A nanobody against a PspA-associated domain protein

The target is a PspA-associated domain-containing protein from Actinomycetota, possibly a single domain of it: MIVRISGEGQWELPDDALPEFNELDRQIESAVRAQDATGLGLALRELDARVRRQGVAIDDDDLRDSDLIIPGPDSSLQDVATMLASDDRPDGLFPG

The starting nanobody, numbered sequentially rather than by an antibody scheme: QVQLVESGGGLVQPGGSLRLSCAASGSISNFYAVGWYRQAPGEQRESVASMTRVGTTDYADSVKGRFTISRDNAKNTVALQMNSLKPEDTAVYYCHAASKLIDLRIDYWGQGTQVTVSS

Here is the predicted structure of the unmutated complex.
Amino acid sequence: MIVRISGEGQWELPDDALPEFNELDRQIESAVRAQDATGLGLALRELDARVRRQGVAIDDDDLRDSDLIIPGPDSSLQDVATMLASDDRPDGLFPG
Amino acid sequence: QVQLVESGGGLVQPGGSLRLSCAASGSISNFYAVGWYRQAPGEQRESVASMTRVGTTDYADSVKGRFTISRDNAKNTVALQMNSLKPEDTAVYYCHAASKLIDLRIDYWGQGTQVTVSS
């Protein structure tokens, strides 16, 4: 999967790495639900660090689309809440 | 590599019970959601039961009160207890898991196990 960090570039991760981010994703959702801007900032900083550490940076002229654009660590609660709300699959539902 | 392996299918009489199990190659607690789908011949695959990482469950109306999804983190399995089975429950049952990060979701599927309810 290709992950873009806004304003920084893109990293490639193995598709089977995504489960390892589950606790961070839970923390991001929880911080948004609780309106915890400090907790959100900390979780986004950790997400950024893990993507950079575990991923392989890819060239800016690579034509592949990103699978995910992660918000920067200073992103507002509202911006992240908007991203979470754009998910068209409700919790606990499966595709087709 | 994520692998899901179902077991516990078979032939059972109407009114009987079966317990399906799904073993995951990674930690089951690392998934956003786990659950079961089924597909009968000539039909679309349908959701049967699901459980989120926080323990919220959802069931198809046709199985509510008869089927129970459970998760065992120590055994790294998810199970479907199926009671009061009916002929219309005859299908291939698939284990399903989903990973999520923000608005990205990836789905994982098992190979399926046959459940046949026949007198």
């Amino acid at each position: 999967m290709i992950v873009r960090i806004s304003g920084e570039g893109q990293w490639e991760l193995p598709d089977d790495a995504l489960p390892e981010f589950n606790e961070l994703d839970r923390q991001i959702e929880s911080a948004v639900r609780a309106q915890d801007a400090t907790g959100l900032g900390l979780a986004l900083r950790e997400l950024d660090a893990r993507v950079r550490r575990q991923g392989v940076a890819i060239d800016d002229d690579d034509l592949r689309d990103s699978d995910l654009i992660i918000p920067g660590p200073d992103s507002s609660l509202q911006d992240v809440a908007t991203m979470l709300a754009s998910d068209d699959r409700p919790d606990g539902l499966f595709p087709g | 590599q994520v692998q899901l392996v179902e077991s516990g299918g078979g032939l059972v009489q109407p009114g009987g019970s079966l317990r399906l199990s799904c073993a995951a190659s990674g930690s089951i607690s690392n998934f956003y959601a786990v659950g079961w789908y089924r597909q009968a011949p000539g039909e679309q695959r349908e959701s049967v039961a699901s459980m989120t990482r926080v323990g919220t469950t959802d069931y198809a109306d046709s199985v509510k009160g008869r089927f129970t999804i459970s998760r065992d983190n120590a055994k790294n399995t998810v199970a479907l207890q199926m009671n009061s089975l009916k002929p219309e429950d005859t299908a291939v049952y698939y284990c399903h898991a989903a990973s999520k990060l923000i608005d990205l979701r990836i789905d994982y599927w098992g190979q399926g196990t046959q459940v046949t309810v026949s007198s």

All structures and binding effects here are model predictions, and experiments might show something different.

Q: In the binder's CDR3 loop, I102 rests against target I28, P71 and M83, while D103 only grazes the target. What do I102L and D103K do?

A: The pair is predicted to bind better and becomes the baseline. L102 keeps the backbone hydrogen bond to target D25 and trades P71 for I70. K103 lies against target M83 and hydrogen-bonds to S86, though binder D107 loses its salt bridge to target R89. Lysine plausibly suits this acidic target, but either swap could explain the gain.

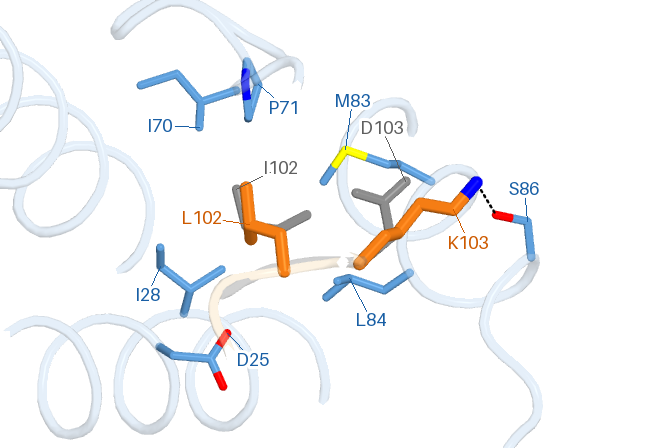
I102L and D103K, with old side chains gray, new ones orange, and target residues including I28, I70, M83 and S86 blue. Dashes in these pictures mark polar contacts in a single prediction; only those that persist from model to model count as bonds in the text.

Q: In CDR2, binder S50 touches target L93, and binder T52 touches target D91. How do S50T and T52E fare?

A: The calculation sees little difference, so the baseline stays. Neither new residue holds a steady contact, and binder Y37 stops packing against target F94. These edge contacts may contribute little.

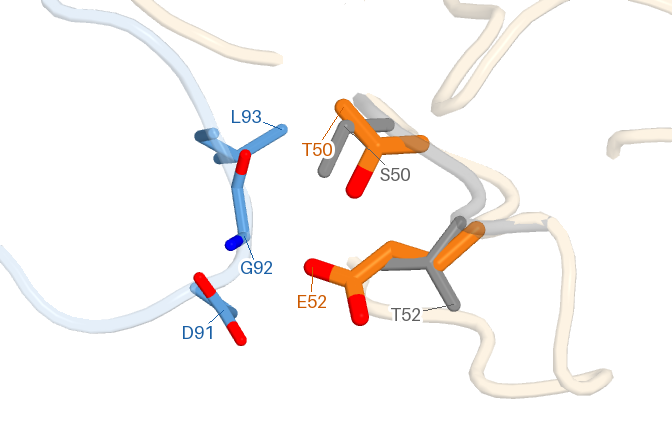
S50T and T52E near target D91, G92 and L93.

Q: Binder Y32, in CDR1, hydrogen-bonds to target D91. Binder L101 sits among target L18, F21, L47 and L68, and binder L104 touches L18 and L68. What follows from Y32S, L101V and L104F?

A: The calculation strongly disfavors them and finds no reliable placement for the binder. Valine may fall short in the hydrophobic pocket, and serine may miss D91, but the effects cannot be separated.

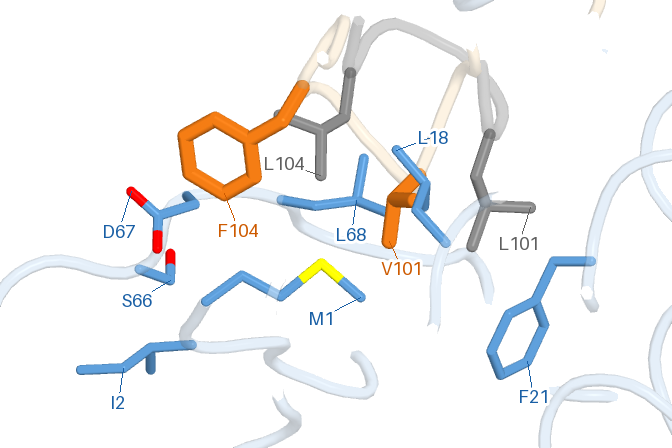
L104F and L101V laid onto the earlier pose, near target L18, F21 and L68.

Q: Binder L102 nestles against target I28, I70 and M83, and binder R105 forms a salt bridge with target D87. What about L102R and R105V?

A: Predicted binding is much worse, and the complex becomes uncertain. A likely reason is that arginine brings charge into a greasy site while valine removes an ion pair.

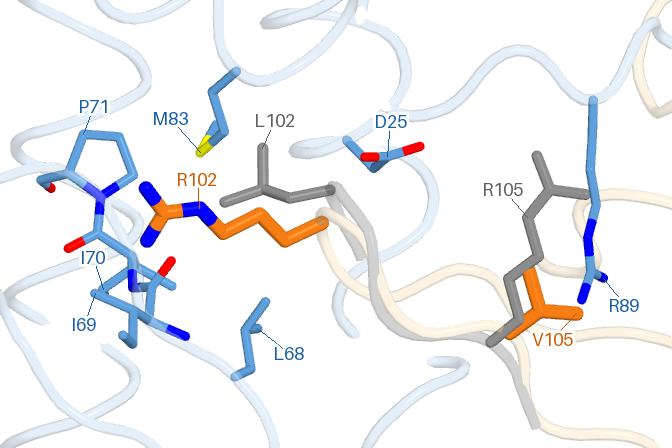
L102R and R105V laid onto the earlier pose, near target I70, M83 and R89.

Q: Beside that same leucine, binder K103 touches target M83 and S86, and binder I106 touches target D15 and L18. Where do L102F, K103N and I106A lead?

A: They are heavily disfavored by the calculation, with no dependable binding arrangement. Shortening the side chains at 103 and 106 may strip support from the loop, though no swap is tested alone.

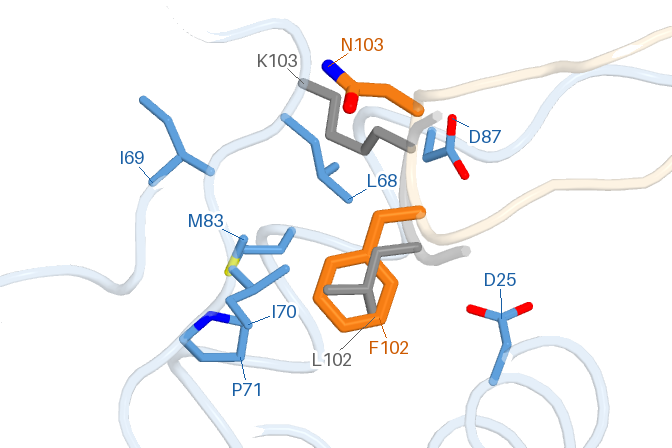
L102F and K103N near target I70, M83 and D87.

Q: Binder H96 has no lasting target contact, while binder K100 forms salt bridges with target D25 and E29. What happens with H96V and K100D?

A: The variant is predicted to bind far worse and has no trustworthy docked structure. Aspartate would face the acids that lysine attracted, so repulsion is the natural suspect, although H96V may contribute.

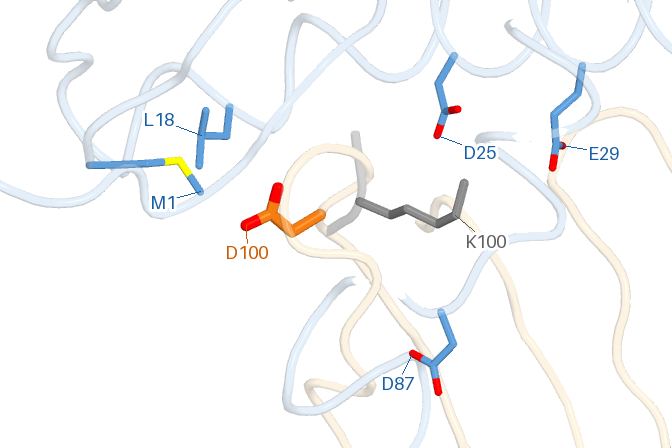
K100D with target D25, E29 and D87.

Q: Binder Y32 bonds to target D91, binder A98 has no steady partner, and binder I106 meets target D15 and L18. How does the design take Y32K, A98M and I106V?

A: The calculation disfavors it by a wide margin and cannot settle where it sits. Lysine might seem a match for D91, but it may be a poor substitute for the aromatic ring.

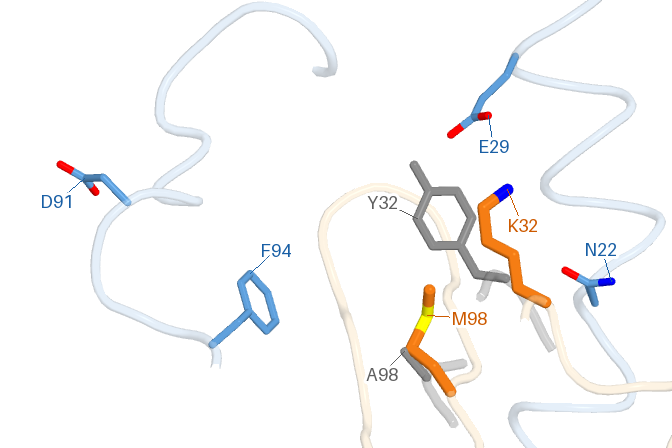
Y32K and A98M near target N22, E29, D91 and F94.

Q: Binder V54, in CDR2, has no steady target contact. What if V54Y accompanies A98M and I106V, with Y32 left in place?

A: This combination is favored by the calculation, and all three swaps enter the baseline. Y54 lies against target R26 and hydrogen-bonds to E29, M98 brushes target R89, and V106 retains target L18. Binder D107 regains its bridge to R89, while binder K103 leaves target M83.

Tyrosine's reach to the target helix is a plausible source of the gain, though it is not isolated. Since the other swaps also appeared in the previous trial, Y32K now looks like the liability there.

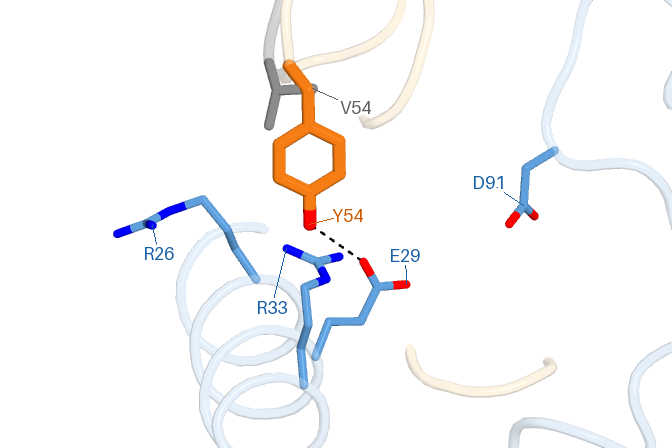
V54Y with target R26, E29 and R33.

Q: Binder S50 touches target L93, and binder L104 touches target L18 and L68. What comes of S50L and L104F?

A: Predicted binding is about level, and neither swap is kept. L50 adds target G92, and F104 adds target M1 and D67. The extra contacts bring no evident gain, but phenylalanine seems tolerated, shifting suspicion for the third trial toward Y32S or L101V.

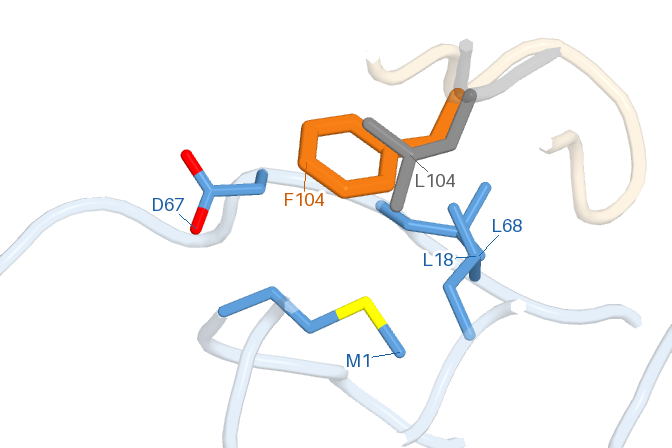
L104F with target M1, L18, D67 and L68.

Q: Binder S29 makes a backbone hydrogen bond to target N22, binder S50 meets target L93, and binder K103 meets target S86 and D87. What is the effect of S29D, S50G and K103F?

A: The design is predicted to bind much worse. D29 keeps the backbone bond, and G50 only skims target L93 and F94. F103 rests on target L68, M83 and D87 but cannot hydrogen-bond to S86. Adding an acid and removing a lysine probably both work against a negatively charged target.

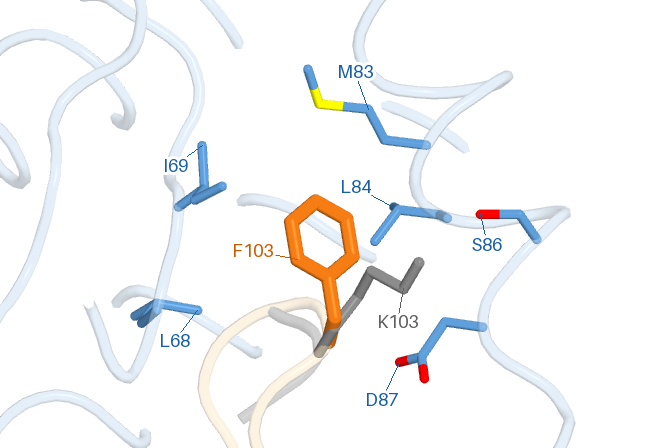
K103F near target L68, M83, S86 and D87.

Q: Binder L101 occupies the pocket around target F21, binder V106 touches target L18, and binder S50 touches target L93. How do S50N, L101G and V106H turn out?

A: They are sharply disfavored by the calculation, leaving the binder's position unresolved. Glycine would empty the pocket and loosen the loop, a likely cost, though the other swaps may add to it.

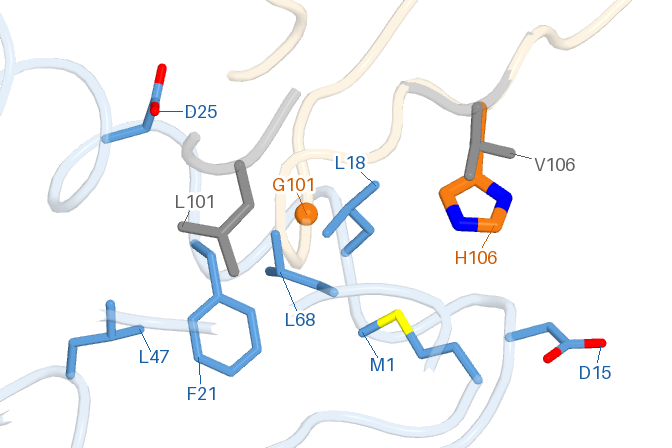
L101G and V106H laid onto the earlier pose, near target L18, F21, L47 and L68.

Q: Binder T52 now has no steady contact, binder D58 leans on target L93, and binder Y108 grazes target D15, L18 and P19. What do T52I, D58S and Y108L bring?

A: Binding is predicted to be worse. None of the new residues holds on to the target, and binder R53 loses its hydrogen bond to the backbone of target N22. Small losses around the rim may add up.

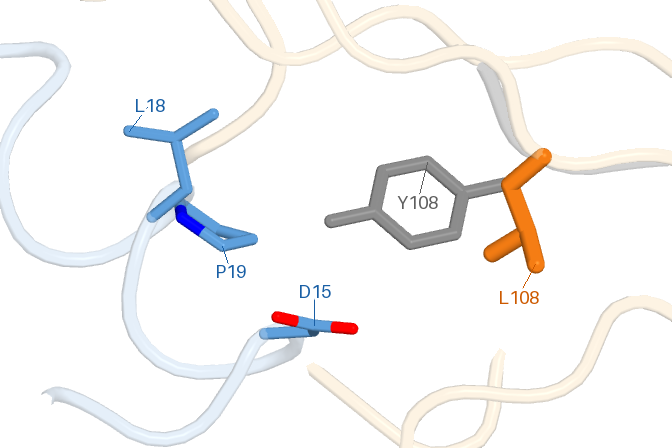
Y108L near target D15, L18 and P19.

Q: Binder D58 contacts target L93, while binder R105 now bridges to target D87 and D91, despite the positive R89 nearby. What about D58Y and R105G?

A: The calculation strongly disfavors the pair and yields no credible complex. Losing arginine's salt bridges may outweigh any relief from repulsion by R89, although D58Y could also matter.

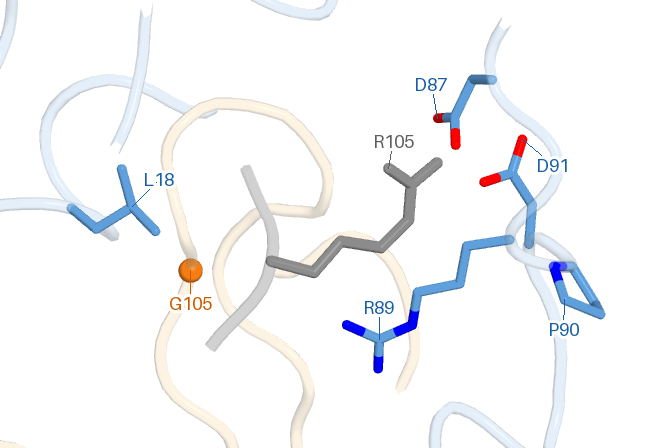
R105G laid onto the earlier pose, near target D87, R89 and D91.

Q: Binder L102 lies among target I28, I70, M83 and L84, with binder D58 over at target L93. How do D58W and L102G compare with the baseline?

A: They are predicted to bind far worse, with no settled orientation. Glycine probably leaves a hydrophobic cavity unfilled. A bulky ring at 58 is also a suspect, since the previous trial had one too.

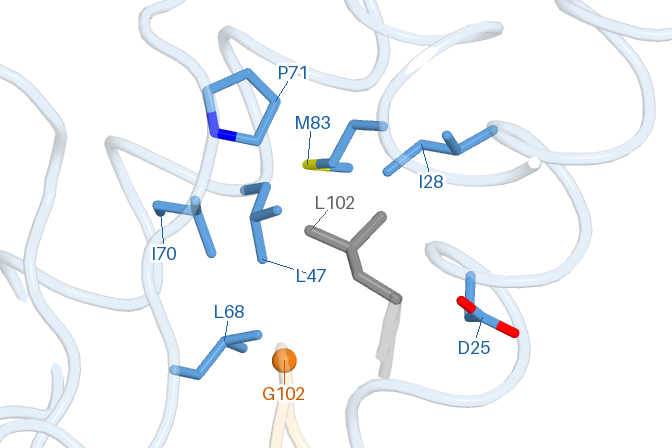
L102G laid onto the earlier pose, near target I28, I70 and M83.

Q: Binder Y32 rests on target D91, binder M98 brushes target R89, and binder S99 meets target L18 and P19. What results from Y32N, M98Q and S99I?

A: The calculation disfavors them by a large margin. N32 and Q98 make only glancing contact near target D91. I99 keeps serine's partners, but binder L101 loses target L18 and L47. The bulkier neighbor may unseat that leucine, and the missing tyrosine ring may hurt as well.

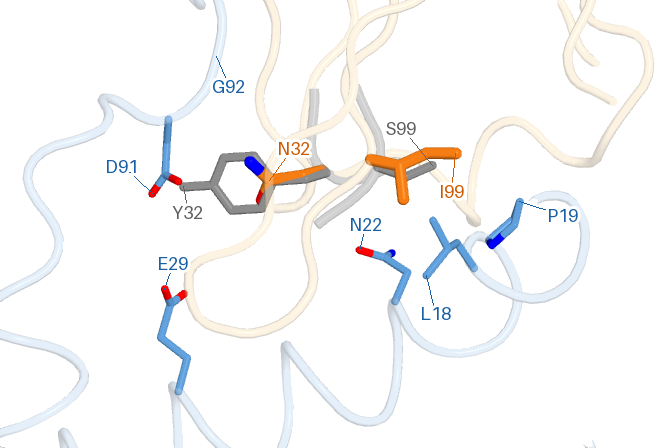
S99I and Y32N near target L18, P19, N22 and D91.

Q: Binder R53 hydrogen-bonds to target N22 and bridges to D25 and E29. Binder Y32 touches target D91, and binder Y108 skims the area around target P19. What happens with Y32R, R53Y and Y108L?

A: Predicted binding is far worse. R32 takes over the bridges to D25 and E29, Y53 merely rests against N22, and L108 has no steady partner. Hydrogen bonds from binder Q1, S29 and Y54 disappear. Supplying the charge from another position apparently does not replace the original network.

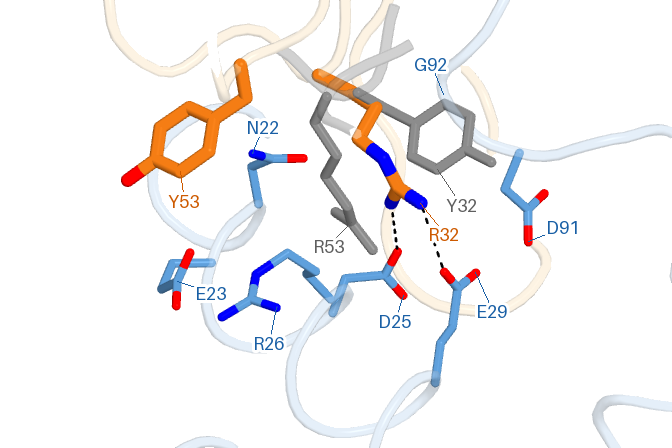
Y32R and R53Y near target N22, D25, E29 and D91.

Q: Binder L102 fills the site by target I28, binder R105 pairs with target D87 and D91, and binder V106 touches target L18. Where do L102A, R105S and V106S leave the design?

A: It is heavily disfavored by the calculation, and its docking is unreliable. All three side chains shrink, presumably giving up hydrophobic burial and charge pairing together.

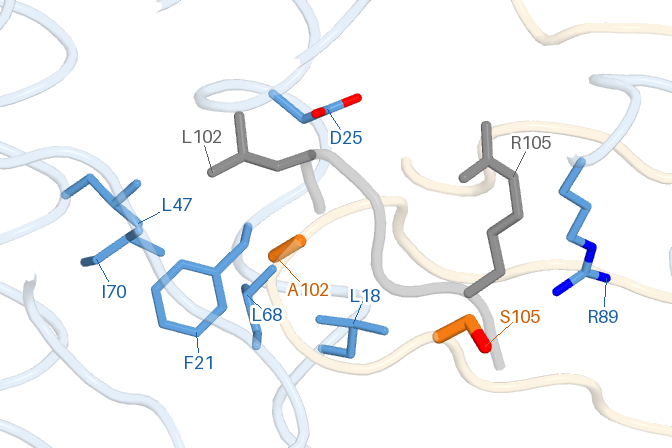
L102A and R105S laid onto the earlier pose, near target D25, I70 and R89.

Q: Binder L101 and L102 occupy the hydrophobic sites around target F21 and I28, and binder Y32 meets target D91. What do Y32K, L101F and L102R do?

A: The variant is predicted to bind much worse and finds no convincing position. Y32K and L102R each appeared in an earlier steep drop, so this says little about phenylalanine at 101.

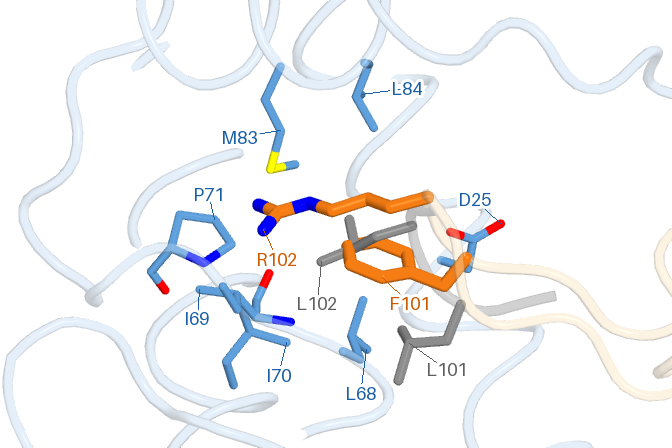
L102R and L101F laid onto the earlier pose, near target L68, I70 and M83.

Q: Binder L102 touches target I28, I70, M83 and L84, and binder L104 touches target L18 and L68. What is the outcome of L102F and L104Y?

A: The calculation rates them about even with the baseline, which stays. F102 also reaches target L47 and P71. Y104 adds target M1 and D67 and hydrogen-bonds to D15, but binder Q1 and K103 lose hydrogen bonds, perhaps offsetting this. Phenylalanine seems to fit at 102, which points to K103N or I106A in the fifth trial.

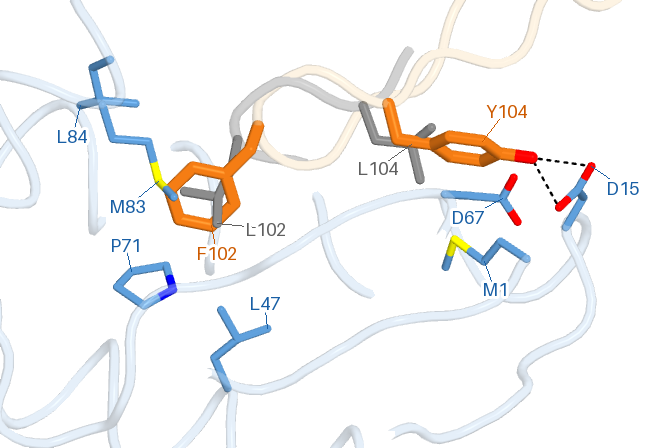
L102F and L104Y with target M1, D15, L47, P71 and M83.

The best design comes from the eighth trial. It carries V54Y, A98M, I102L, D103K and I106V, is predicted to bind far better than the start, and has a confidently modelled interface: QVQLVESGGGLVQPGGSLRLSCAASGSISNFYAVGWYRQAPGEQRESVASMTRYGTTDYADSVKGRFTISRDNAKNTVALQMNSLKPEDTAVYYCHAMSKLLKLRVDYWGQGTQVTVSS

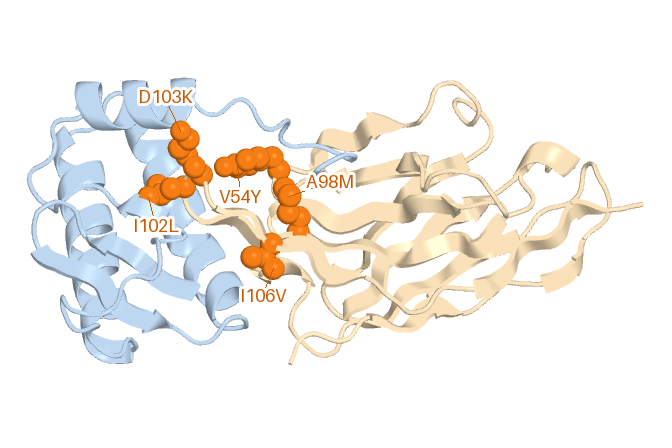
The final complex, target pale blue and binder pale orange, with side chains that differ from the start as orange spheres.

What does this target want? The swaps came in groups, so the lessons for single positions are inferences. The predictions favor a hydrophobic CDR3 tip: leucine at binder 101 against target L18, F21, L47 and L68, and leucine at 102 against target I28, I70, M83 and L84. Rings at 102 and 104 are tolerated without clear benefit, and valine at 106 is enough to cover target L18.

Around that core, the predictions favor positive side chains: binder R53 and K100 facing target D25 and E29, binder K103 by target S86 and D87, and binder R105 facing target D87 and D91. They also favor tyrosine at binder 32, beside target D91, and at 54, beside target R26 and E29.

The changes to avoid, on these predictions, are shrinking either central leucine, putting a charge at 102, removing or reversing the surrounding positive charges, and replacing Y32 with a small polar or basic residue.